A shallow-sounding problem in binder design becomes a demanding one when a site mixes aromatic rings and nonpolar loop residues with hydroxyls, charges and exposed backbone: the binder must cover the greasy parts while giving partners to the polar groups it buries. The site here belonged to the bacterial peptide methionine sulfoxide reductase MsrA, and the binder was a 69-residue helical minibinder. All structures and outcomes were computed, so statements about binding are predictions untested by experiment.

Target sequence: MKKILLTLILTFTLFGDSKPMQENNTKKAYFAGGCFWGVEYHFEKLPGVIEANSGYMGGNTPNPTYQTISTGTTGHVEAVEVIYNPKKISFEELAKLFFEIHDPTQANGQGPDIGSQYLSYIFYNNENEKNISQNLIDILESKNYKVATKLSPITTFYIAEEYHQNYYKVKRQKPYCHVYKKRF

Starting binder sequence: SIREELRRLERIYEERERENKRFIREVLEELARRPGDEEFFEEVEGDLWHAIHQLKWVKWLLKKVREAL

On the binder's first helix, L9, Y13 and R16 met the target's S70–T73 stretch, while E15, R16, E19 and F23 gathered around the target loop carrying P112 and I114. On the second helix, binder F40, V44, E45 and D47 faced the target's Q173–C177 loop, H50 lay against target C35 and W37, and Q54 and W57 reached the target helix bearing Y66 and Q67. Each mutant was compared with the incumbent, the best design up to that point.

R8S with E15R was expected to reduce affinity. Binder R8 had only grazed target G72, whereas E15 had hydrogen-bonded to target N108 and rested on I114. Reversing that charge may have been the more disruptive change, but the mutant could not be placed reliably and neither mutation was tested alone.

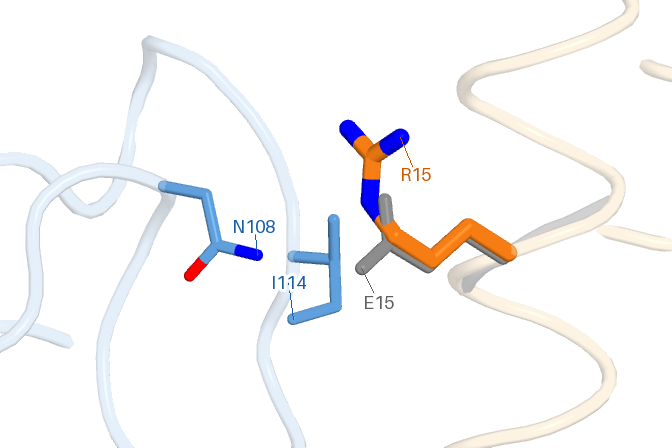
E15R near target N108 and I114, overlaid on the earlier pose, with the old side chain gray, the new one orange and target residues blue. Only one of the repeated predictions is pictured each time, with dashes for its possible hydrogen bonds; the text follows the consensus of the predictions, so the two can differ.

E45F left expected affinity about unchanged. The glutamate's hydrogen bond to target Q173 gave way to simple contact from the ring. Elsewhere, binder H50 gained a hydrogen bond to target Y66 and binder D47 lost touch with P175. The bond to Q173 seemed replaceable, but the incumbent stayed.

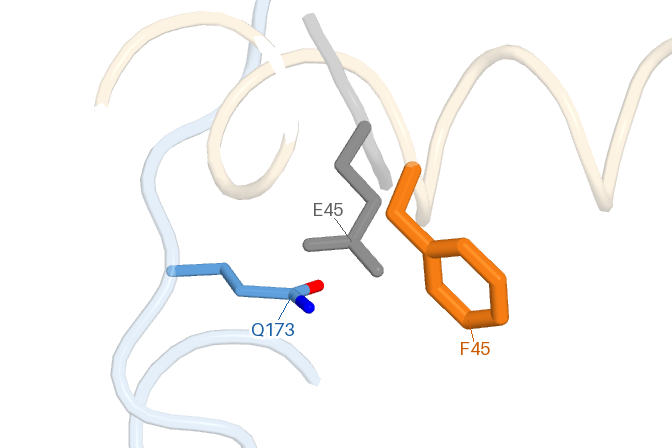
E45F beside target Q173.

For E19V, too, no real shift in affinity was expected. Valine lay against target P112 and I114 as glutamate had, suggesting that this contact needed carbon more than charge. Binder D47 lost its contact with target P175, and Q54 its hydrogen bond to Y118. The mutation was not adopted here.

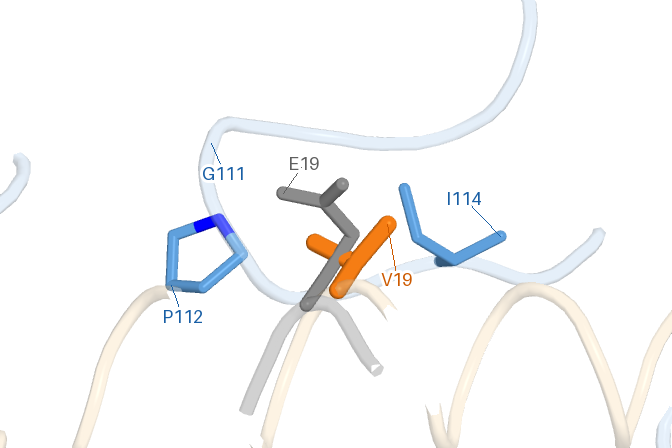
E19V with target G111, P112 and I114.

Together, R16K, N20L and Q54I were expected to reduce affinity. Binder R16 had hydrogen-bonded to the backbone of target S70, Q54 had bonded to target Y66 and Y118, and N20 had been at the fringe of P112 and D113. Lysine has less reach than arginine and isoleucine's side chain cannot hydrogen-bond, so lost polar pairing was plausible, though no dependable model of the complex emerged.

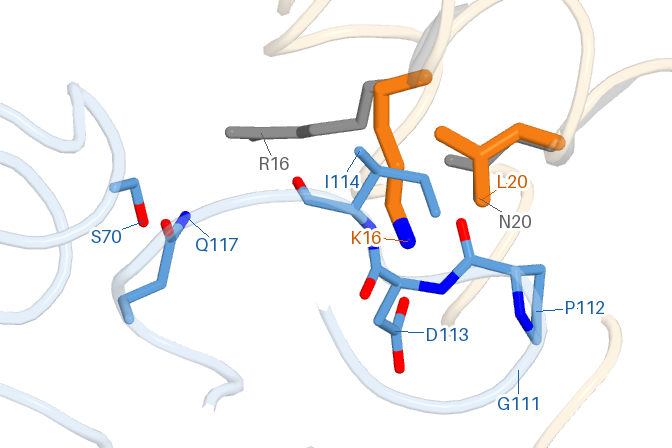
R16K and N20L overlaid on the earlier pose, with target S70, G111, P112, D113, I114 and Q117.

A large drop in affinity was expected from L9R with F23N. Binder L9 had leaned on target T73, and F23 had bridged target P112, Y176 and C177. A small amide would poorly replace a ring spanning two loops, but with the binding mode uncertain, the arginine could also have been responsible.

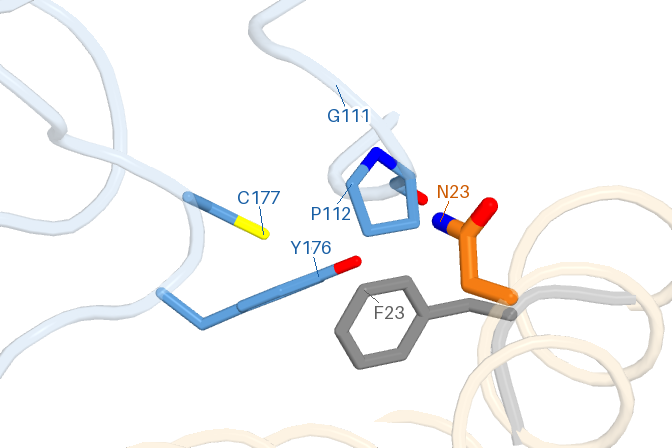
F23N overlaid on the earlier pose, among target G111, P112, Y176 and C177.

E19Q plus L61V was expected to reduce affinity sharply. Glutamine preserved the shape of binder E19, which had covered target P112 and I114, and L61 had only brushed target S70 and T71. Valine is less favorable in helices than leucine, but the old contacts did not explain so large an effect, and new ones could not be assigned.

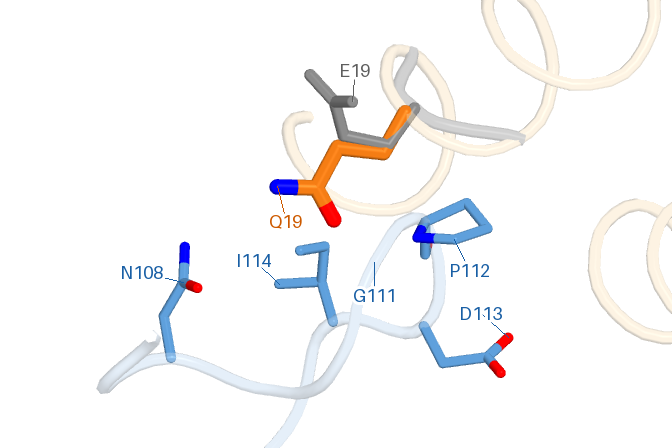
E19Q overlaid on the earlier pose, near target N108, G111, P112, D113 and I114.

The mutant combining E15N, V44I and L61K was also expected to lose a great deal of affinity. It shortened the binder's partner for target N108, added bulk against target Y176 and put a positive charge near target S70 and T71. Without a trustworthy structure, these effects could not be separated.

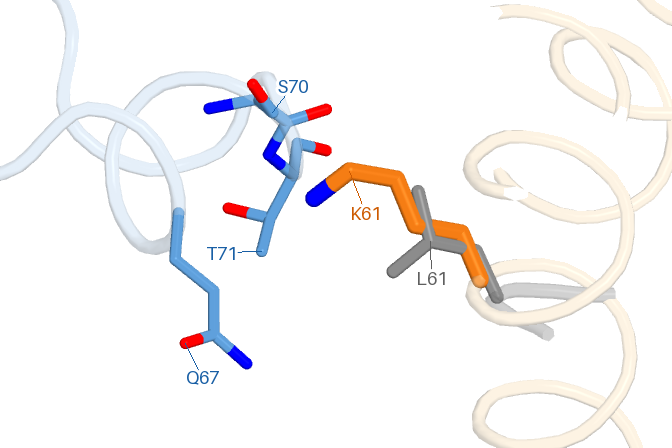
L61K overlaid on the earlier pose, near target Q67, S70 and T71.

On its own, E42L was expected to reduce affinity. Binder E42 had hardly reached target K174, and the mutant's placement was uncertain, so direct contacts offered little explanation. An acid here may have supplied longer-range attraction to the lysine or suited a solvent-facing position.

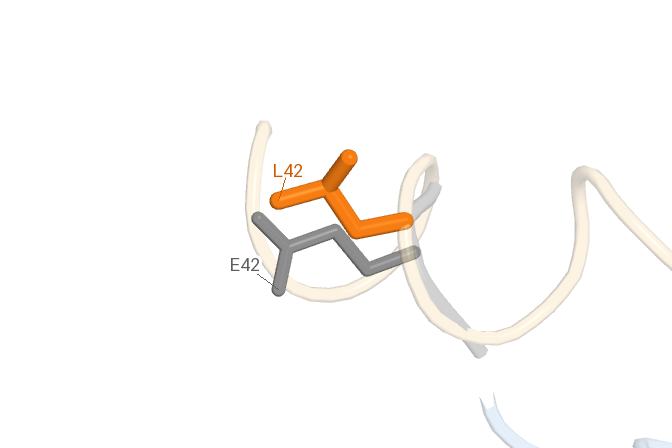
E42L overlaid on the earlier pose, with no target residue close enough to draw.

L9H, E42M and V44A were jointly expected to lower affinity. They put a polar ring beside target T73, removed the acid near target K174 and trimmed the side chain resting on Y176. Any of these could have mattered, and the complex was too uncertain to tell.

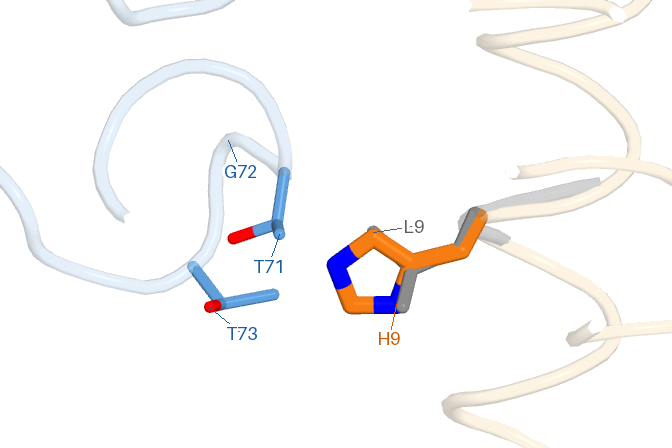
L9H overlaid on the earlier pose, beside target T71, G72 and T73.

E19V paired with N20Y was expected to enhance affinity greatly. Valine kept the contact with target P112 and I114, while tyrosine extended over P112 and D113, which asparagine had scarcely reached, and hydrogen-bonded to D113. The gain came despite the loss of binder E15's bond to target N108, Q54's bond to Y118 and D47's contact with P175. Since E19V alone had been neutral, the tyrosine or the pairing seemed responsible. This mutant became the incumbent.

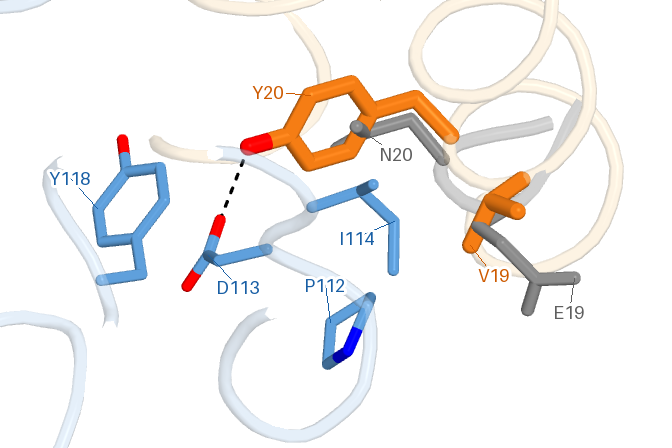
N20Y and E19V with target P112, D113, I114 and Y118.

Adding E42D, A51S and H53E was expected to enhance affinity further. Binder position 42 remained acidic and on the margin of target Q173 and K174, and positions 51 and 53 made no lasting target contact before or after. Binder H50 gained a hydrogen bond to target Y66, but that bond had also appeared with the neutral E45F, so the contacts left the gain largely unexplained. All three mutations were carried forward.

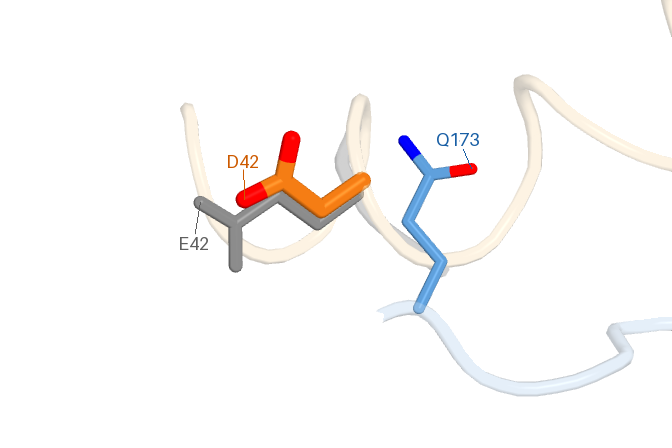
E42D near target Q173.

With V19M, affinity was expected to fall. Methionine still touched target P112 and I114, but binder W57 lost contact with target S70. The long, flexible side chain may have seated the binder slightly differently, although the similarly long glutamate had matched valine earlier, so length alone was no explanation. Valine stayed.

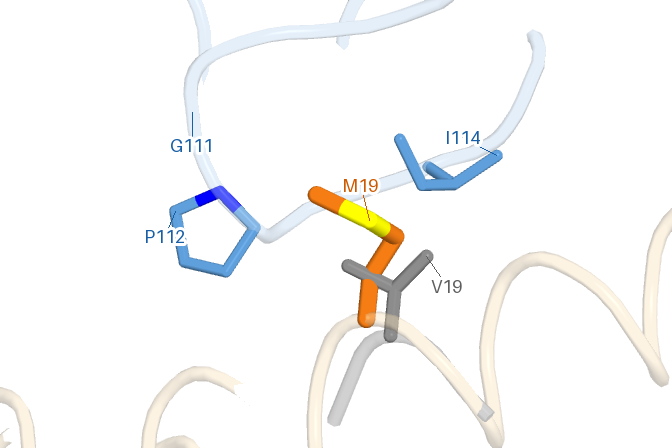
V19M against target G111, P112 and I114.

F23L, D42Y and Q54I in combination were expected to reduce affinity severely. The binder gave up its ring between target P112, Y176 and C177, its acid near K174 and Q54's hydrogen bond to Y66. Each position had figured in an earlier loss, but no reliable structure showed which mattered most.

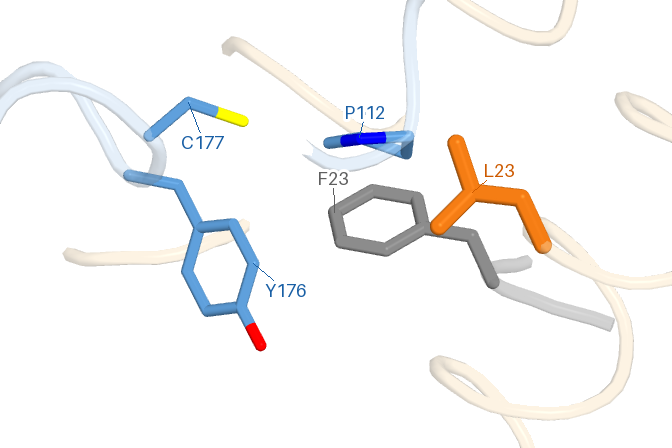
F23L with target P112, Y176 and C177.

Y20A was expected to leave affinity much as it was. Alanine gave up the contact and hydrogen bond with target D113, while binder H50 newly touched and hydrogen-bonded to target Y118, perhaps in compensation. The tyrosine was therefore dispensable in this background, and its bond to D113 was a doubtful explanation for the earlier gain. The incumbent kept Y20.

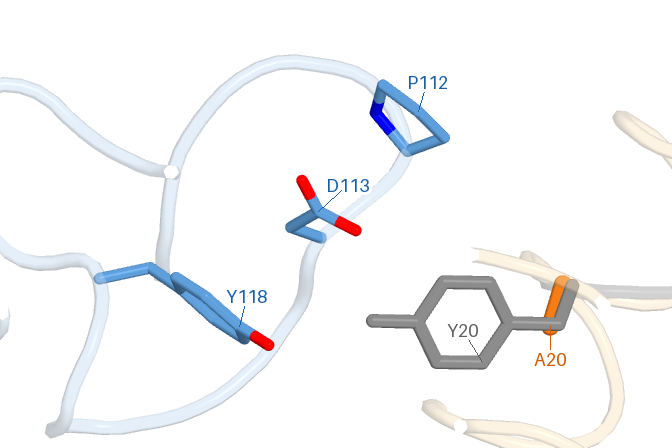
Y20A near target P112, D113 and Y118.

An increase in affinity was expected from W57Y. Tyrosine preserved tryptophan's contacts with target Q67 and S70 and added a hydrogen bond to the Q67 backbone. A ring tipped with a hydroxyl apparently suited this polar stretch of helix, and the mutation joined the incumbent.

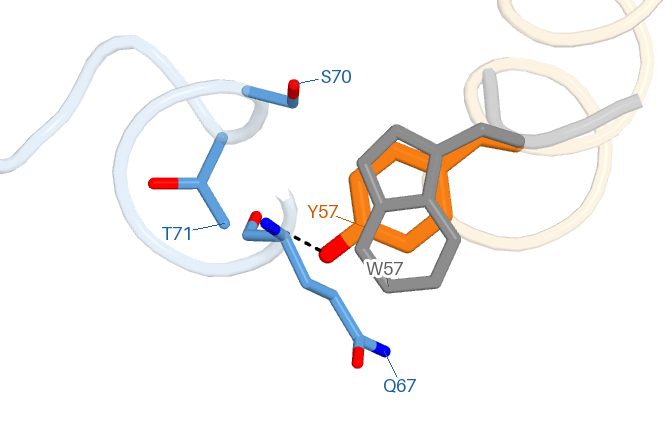
W57Y beside target Q67, S70 and T71.

E43Y was expected to enhance affinity as well. In the incumbent, binder E43 lay against target K174 and Y176, and tyrosine kept those contacts while also covering P175. Its flat ring probably matched the proline, the neighboring aromatic and the lysine's carbon chain better than a carboxylate did. It was kept.

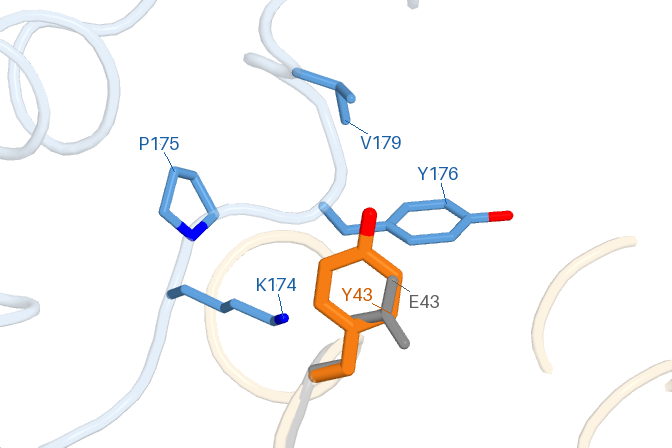
E43Y with target K174, P175, Y176 and V179.

That mutant was the best design overall, carrying E19V, N20Y, E42D, E43Y, A51S, H53E and W57Y. Its interface was modelled with confidence, and its expected affinity was far above that of the starting binder.

Final binder sequence: SIREELRRLERIYEERERVYKRFIREVLEELARRPGDEEFFDYVEGDLWHSIEQLKYVKWLLKKVREAL

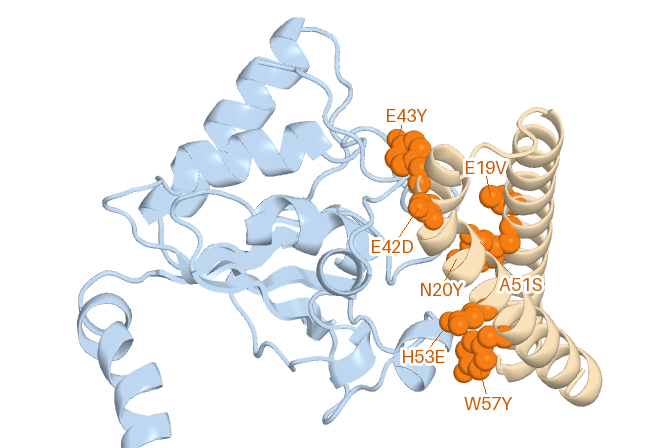
The whole final complex, with the target pale blue, the binder pale orange and side chains differing from the start as orange spheres.

The predictions favored a binder with nonpolar cover over the target's loops and hydrogen bonds around a polar center. The clearest individual preferences were tyrosine at binder 43, over target K174–Y176, and tyrosine at 57, bonding to the target Q67 backbone. At 19, against target P112 and I114, valine was preferred to methionine. Tyrosine at 20 arrived with a large gain but could later give way to alanine, and position 45 accepted either glutamate or phenylalanine.

Binder D47 held target Y168 and the backbone of Y176 and C177, H50 engaged C35, W37, Y66 and D113, and Y13 bonded to the T71 backbone, though none of these binder residues was mutated. The predictions also favored keeping F23 between the loops, R16 and Q54 as hydrogen-bond partners, E15 against target I114, and nonpolar L9, V44 and L61, with the caution that these were only ever changed in combinations. Replacing the acid at binder 42 with a hydrophobic residue was disfavored, most directly for leucine, even though that position scarcely reached the target.